The site on this target, a PITH domain-containing protein from Streptophyta, posed a mixed chemical problem. Leucine and phenylalanine side chains, which favor shelter from water, lay among acidic and polar loops, which give up their water at a cost. An 81-residue helical minibinder had to accommodate both. All structures and binding effects described here were inferred by computation, not observed.

Target sequence: MATSAAKGQTDLLDQIDWPSVECLNESSDHPVANALKQGYRDDDGLILESDADEQILLTVPFQQVVKLHSLGLKAPSDSGPKKVKLFTNRTSLGFSEATDGLVPQQEIIFTPEQLDGTPIPLKYVKFQGVRSLTIFVESNQEDEDTTKIQKILLLGSTVETTDMKALKKVDEHQH

Starting binder: SMDLDGFEEEILRLMEDFKDDEKGRNYLVFVRVLLQRLRVFLAKADSEEEERKARERFEKIKGHLQYFKEKFQAQREAERQ

Modelled complex:
């Protein structure tokens, strides 16, 4: 039986362009694959942890344009993310732009209760054509030295599966 | 003591060398931001514990520059051979 995610929103895990995923300030012992990659992210003992301080800059490119519906984070209530900024469709985005240089498509202030993996709906119009998502974790819940994330969940749909009749072949005309 | 100025000068030289590699340059900017945050932390440090944490953070920041060298600098050299 299909879940609600299967009918209109699905886990975008299969759409991630893994060779192109980048995560700044990850610990080498606790890299982003632990929280994001299939098979790893369902083990709460495998975590993404920041290294030199609390901030993390993660860029998740997709294999095709997606509609991103919601973001879920599973993380400890003390060291999990608090202030998170979301940027879309940046081919290269560094810490300077994420901190002050660009206006994010959305900013989320997570509560400890929201760090149980429950998806947070994103702003509808801002995430309808996403080729890549940049997740900037700016702070954590209790000002811990490092930030820890157990699971990152991205729910949405592909543009091709939403409405074939309404979709124009714009991407087919690009090289 | 920690040679933050010498470390930053190395970052800046690498940023010039990698100015045409936007991902490499952005990684170096990231390392420089970590260094700037460490400078602020050190300016406020008023205990032996805080100084110890600062030294630990500097070691981690040096590790990120080493990662840059292994990922970007060495790979660029290997591709040319």
């Amino acid at each position: 039986m299909a879940t609600s995610a299967a009918k209109g929103q699905t886990d975008l895990l299969d759409q991630i362009d893994w060779p192109s995923v980048e995560c700044l300030n990850e610990s080498s012992d606790h890299p982003v694959a632990n929280a994001l990659k299939q098979g790893y992210r369902d083990d709460d003992g495998l975590i993404l942890e920041s290294d030199a301080d609390e901030q993390i800059l993660l860029t998740v490119p997709f294999q095709q344009v997606v509609k991103l519906h919601s973001l879920g984070l599973k993380a400890p209530s003390d060291s999990g993310p608090k202030k998170v900024k979301l940027f879309t469709n940046r081919t290269s985005l560094g810490f300077s732009e994420a901190t002050d240089g660009l206006v994010p498509q959305q900013e989320i202030i997570f509560t400890p209760e929201q760090l149980d993996g429950t998806p947070i709906p994103l702003k509808y119009v801002k995430f309808q054509g996403v080729r890549s998502l940049t997740i900037f974790v700016e702070s954590n819940q209790e000002d811990e030295d490092t930030t820890k994330i157990q699971k990152i969940l991205l729910l949405g749909s592909t543009v091709e599966t939403t409405d074939m009749k309404a979709l124009k072949k714009v991407d087919e005309h690009q090289h | 003591s920690m040679d933050l100025d010498g470390f930053e000068e190395e970052i800046l030289r690498l940023m010039e060398d990698f100015k045409d590699d936007e991902k490499g340059r952005n990684y170096l900017v990231f390392v420089r931001v970590l260094l700037q945050r460490l400078r602020v932390f050190l300016a406020k440090a008023d205990s032996e514990e805080e100084e110890r944490k600062a030294r630990e953070r500097f070691e981690k920041i040096k590790g990120h520059l080493q990662y840059f060298k292994e990922k970007f600098q060495a790979q660029r050299e290997a591709e040319r051979q």

The binder's second helix crossed target L24 and F95, while its third faced the loop around target D51. Each trial changed the parent, meaning the best design so far, and was compared with it.

## Trial 1: F30L

F30L ranked far worse than the parent. Binder F30, in helix 2, had rested against target L24, N25 and F95. Leucine is also hydrophobic, but smaller and not flat, and may have filled that space poorly. The variant could not be placed reliably on the target, so this explanation remained tentative.

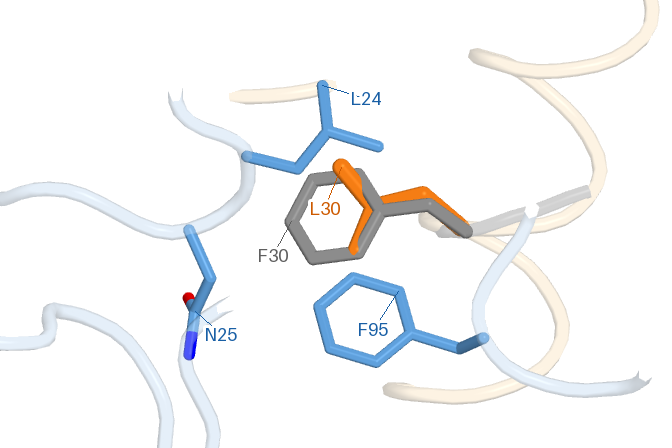
F30L near target L24, N25 and F95, with the old side chain gray, the new one orange and target residues blue. Each close-up shows one of several predicted models, with close polar atoms joined by dashes; only those that persist from model to model count as bonds in the text.

## Trial 2: R57I

With R57I, predicted binding was much weaker. Binder R57, in helix 3, had only grazed target A52 and D53, and isoleucine grazed A52 alone. Such faint contacts did not explain so large a drop, although removing a positive charge beside an acidic loop may have contributed.

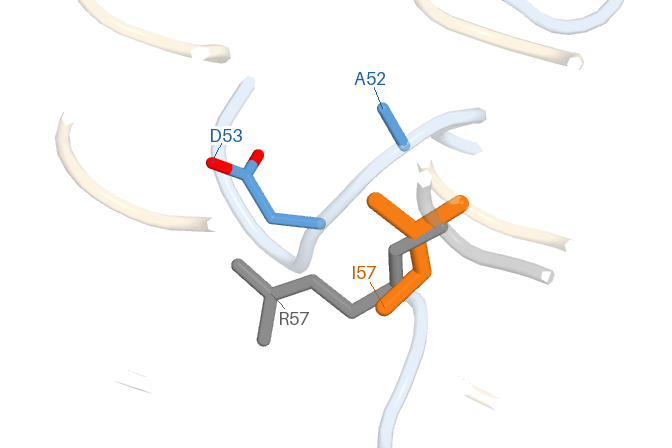
R57I beside target A52 and D53.

## Trial 3: Y27I

Y27I scored below the parent. The tyrosine, in helix 2, had leaned on target L24, whereas isoleucine kept no lasting contact. The shorter, branched side chain apparently lacked the reach to cover that leucine.

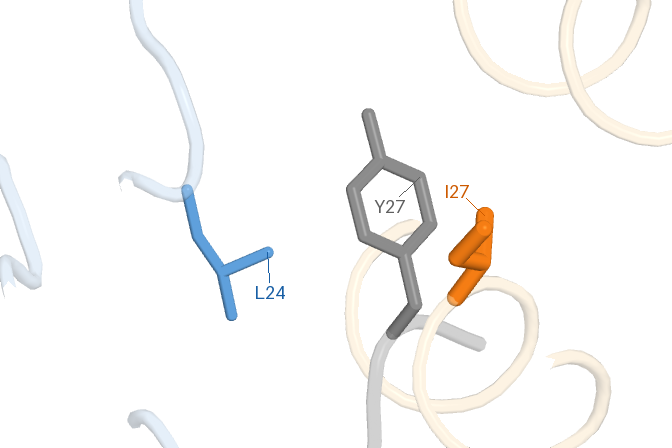
Y27I next to target L24.

## Trial 4: Y27K+R37K

Y27K+R37K ranked lower. Binder K27 only brushed target L24. Further along helix 2, R37 had formed salt bridges with target D53 and E54 and lain against Q55; lysine kept the D53 bridge and hydrogen-bonded to Q55, but lost E54. Binder E22 also gained a hydrogen bond to target S92. Either change could have caused the decline, and both were discarded.

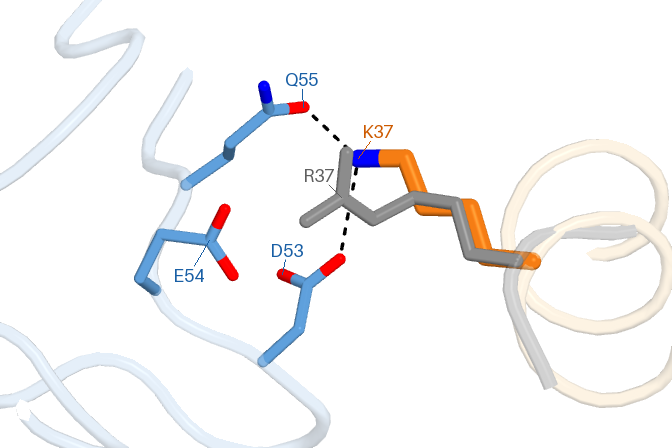
R37K with target D53, E54 and Q55.

## Trial 5: Y67I

Predicted affinity was higher with Y67I, which was carried forward. Neither tyrosine nor isoleucine at this helix 3 position touched the target consistently, so the contacts did not account for the gain. An effect on the binder's own packing was one possibility.

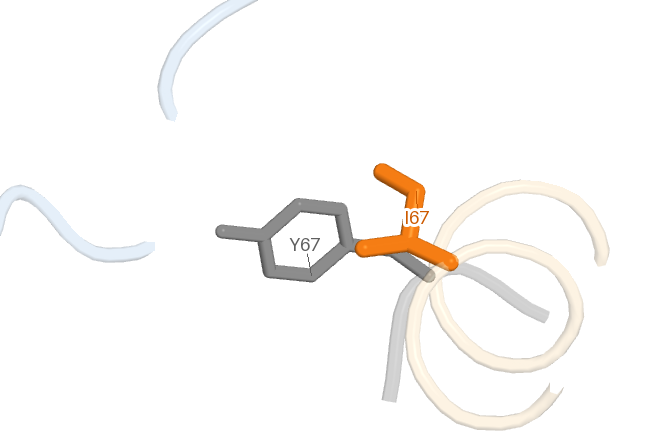
Y67I, with no target residue close enough to be drawn.

## Trial 6: K53H

K53H ranked worse than the new parent. Binder K53, in helix 3, had lain against target D145 and formed a salt bridge with it. Histidine kept the contact without the bridge. Since histidine is mostly uncharged at neutral pH, the result suggested that the positive charge mattered here.

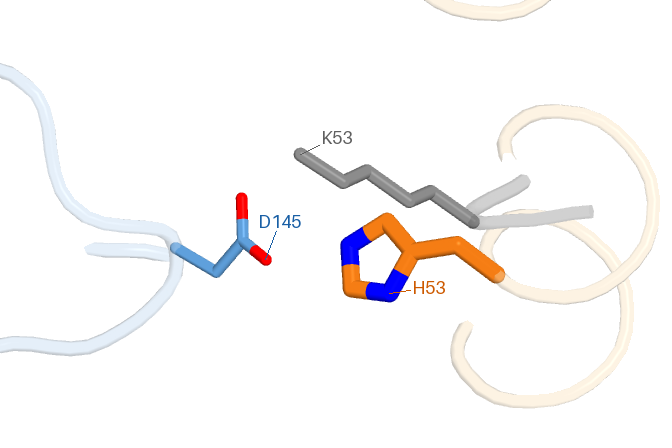
K53H facing target D145.

## Trial 7: M15V+V33E

M15V+V33E scored above the parent, and both changes were kept. Position 15, in helix 1, had no persistent target contact before or after. In helix 2, V33 had simply touched target F95; glutamate preserved that contact and added hydrogen bonds to the backbone of F95 and S96.

A carboxylate can accept hydrogen bonds from exposed backbone NH groups, often found at the start of a helix, while the carbons behind it rest on a ring. That made V33E the more obvious explanation, but neither change was tested alone.

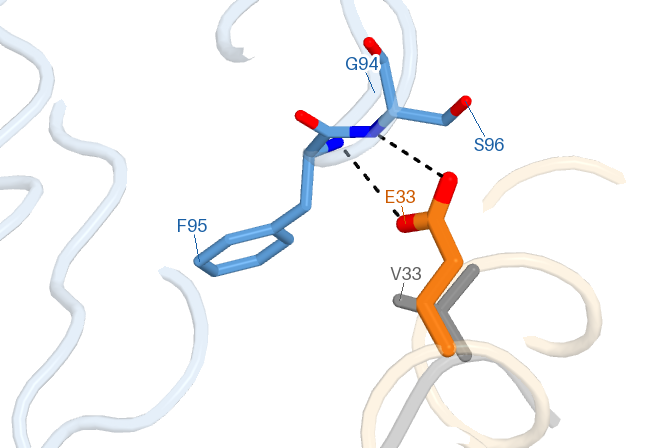
V33E alongside target G94, F95 and S96.

## Trial 8: K60A

K60A ranked about level with the parent and was not kept. Binder K60, in helix 3, had contacted target D51 and A52, with a salt bridge to D51. Alanine retained the packing but not the bridge, and binder H64 gained contact with target N25. Either the bridge was worth little, as is common for ion pairs exposed to water, or the new contact offset its loss.

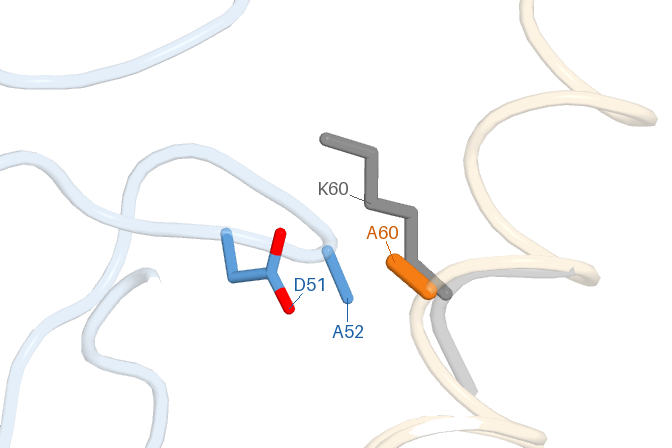
K60A against target D51 and A52.

## Trial 9: F30W

Predicted affinity was far lower for F30W. Tryptophan touched target L24, N25 and F95, just as phenylalanine had, so the contacts alone did not explain the drop. Taken with F30L, the result suggested a space with strict shape requirements, which neither a smaller side chain nor a larger ring system suited.

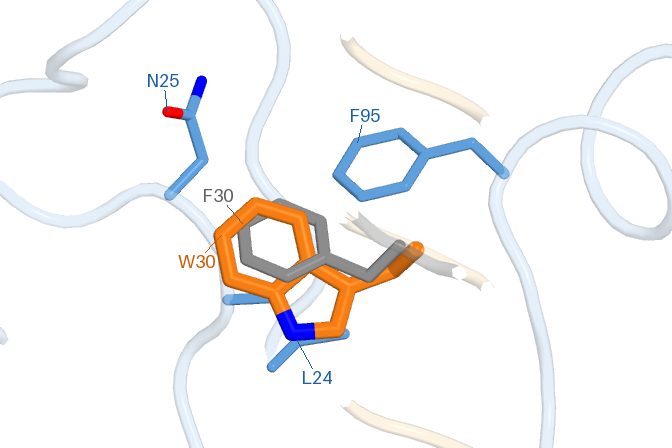
F30W among target L24, N25 and F95.

## Trial 10: E79R

E79R left predicted binding essentially unchanged, and the parent stood. Position 79, near the end of helix 3, made no regular target contact with either side chain. Even a charge reversal seemed to matter little away from the interface.

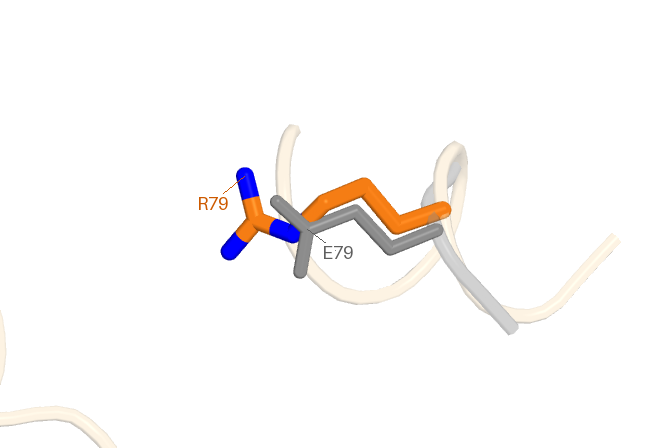
E79R, with no target residue near enough to show.

## Trial 11: N26Y

N26Y ranked better and became the parent. In the preceding design, this helix 2 asparagine had made only glancing contact with target S92. Tyrosine settled against target L24, S92 and L93 and hydrogen-bonded to the L93 backbone. The gain plausibly came from meeting both needs of this patch: a ring to cover nonpolar surface and a hydroxyl to pair with exposed backbone.

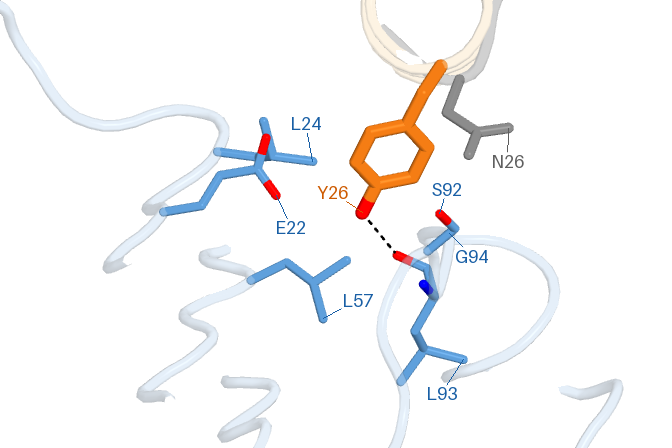
N26Y amid target E22, L24, L57, S92, L93 and G94.

## Trial 12: R37Q

R37Q gave weaker predicted binding. In this parent, binder R37 formed a salt bridge with target D53, hydrogen-bonded to Q55 and lay against Q55 and F95. Glutamine kept only the hydrogen bond. Being shorter and neutral, it probably sacrificed both reach and charge pairing.

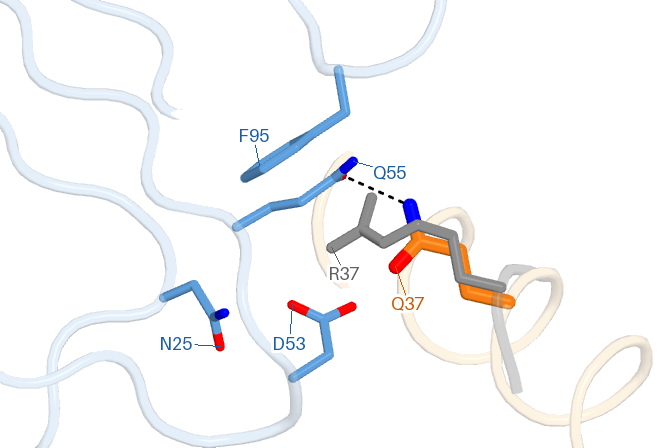
R37Q near target N25, D53, Q55 and F95.

## Trial 13: F30Y

F30Y scored below the parent. Tyrosine maintained the contacts with target L24, N25 and F95 and added a hydrogen bond to the N25 backbone, but binder Y27 lost its hold on L24. Making room for the hydroxyl may have disturbed the surrounding fit by more than the new bond repaid.

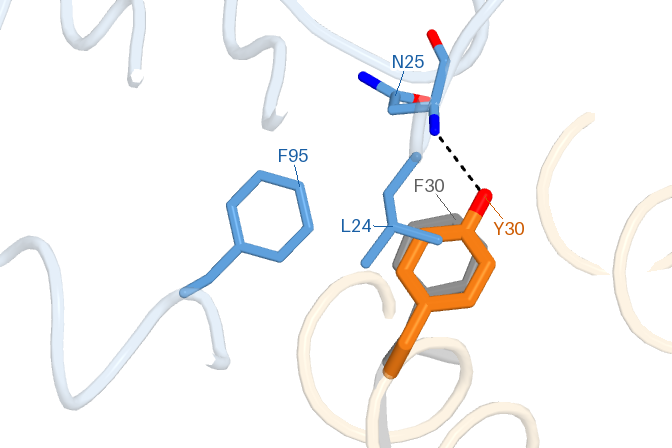
F30Y with target L24, N25 and F95.

## Trial 14: I61A+I67L

I61A+I67L, both in helix 3, ranked much like the parent and was not adopted. Isoleucine and alanine at binder position 61 each just skimmed target A52, and leucine at 67 lost a marginal contact with target S28. Meanwhile, binder R57 gained packing against target D53 and a salt bridge with E54. The changed positions appeared peripheral, though opposing effects could have cancelled.

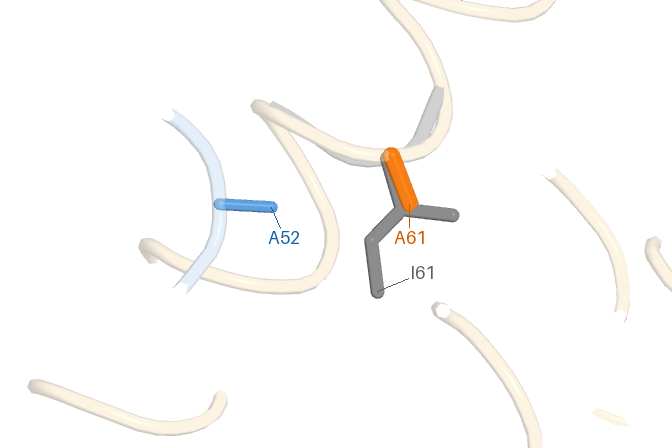
I61A close to target A52.

## Trial 15: F30Q+H64N

F30Q+H64N ranked far lower. Binder Q30 touched target L24, G94 and F95 and hydrogen-bonded to the F95 backbone, but left N25. In helix 3, N64 kept histidine's hydrogen bond to target D51 while losing its packing on N25 and D51. Binder L34 also parted from target A52.

New contacts from binder K23 to target E22, a salt bridge, and from binder R57 to target D53 did not compensate. The drop fitted the sensitivity of position 30, but H64N may have shared the blame.

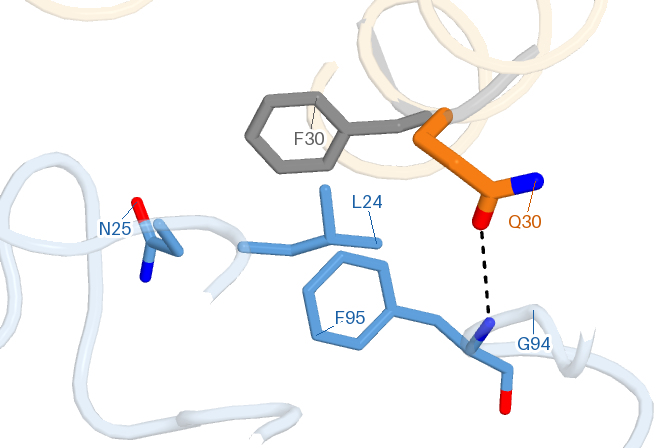
F30Q among target L24, N25, G94 and F95.

## Trial 16: F30W+E33L

For F30W+E33L, predicted binding was far weaker. Binder W30 touched target L24 and N25 but no longer F95. Binder L33 still lay against F95, but its hydrocarbon side chain could not replace glutamate's hydrogen bonds to F95 and S96. Binder Y26 also lost its bond to target L93, and binder K53 its packing on target D145. F30W alone had already ranked far worse in an earlier parent, so the cost of E33L could not be separated.

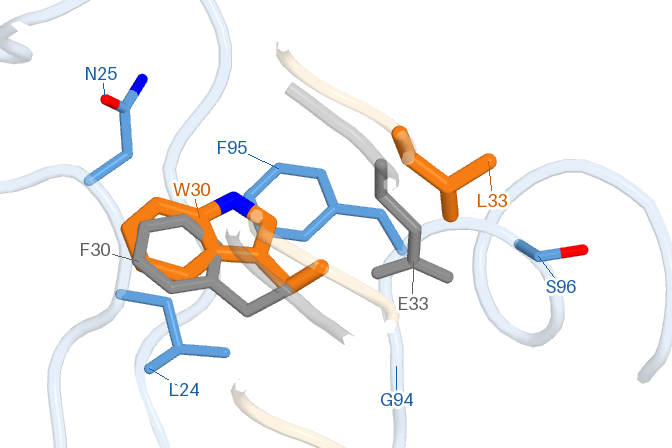
F30W+E33L beside target L24, N25, G94, F95 and S96.

## What the target favored

The best design came from trial 11 and carried M15V+N26Y+V33E+Y67I. It ranked far better than the start, with a confidently predicted interface.

Final binder: SMDLDGFEEEILRLVEDFKDDEKGRYYLVFVRELLQRLRVFLAKADSEEEERKARERFEKIKGHLQIFKEKFQAQREAERQ

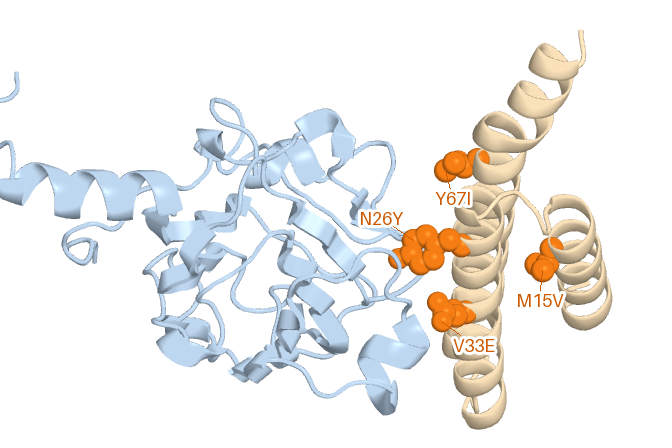
The whole final complex, with the target pale blue, the binder pale orange and side chains that differ from the start as orange spheres.

The predictions favored an aromatic cluster on binder helix 2. Phenylalanine at 30 fitted against target L24, N25 and F95, flanked by tyrosine at 27 to cover L24 and tyrosine at 26 to combine packing with a bond to the target's L93 backbone. Glutamate at binder position 33 suited the backbone of target F95 and S96, though its benefit was seen only together with M15V.

Along the acidic loops, the predictions favored long, positive side chains: binder R37 and R57 toward target D53, and binder K53 toward target D145. Binder L34 and H64 added contacts with target A52 and D51, respectively, but were never changed alone. Lysine at 60 appeared dispensable, and isoleucine outranked tyrosine at 67 for no evident interfacial reason.

The changes to avoid, by these predictions, were replacing binder F30, even with another aromatic, giving up the ring at 27, and removing the positive charge at 37, 53 or 57. An extra hydrogen bond was favored where it came with a good fit, and did not make up for a disturbed one.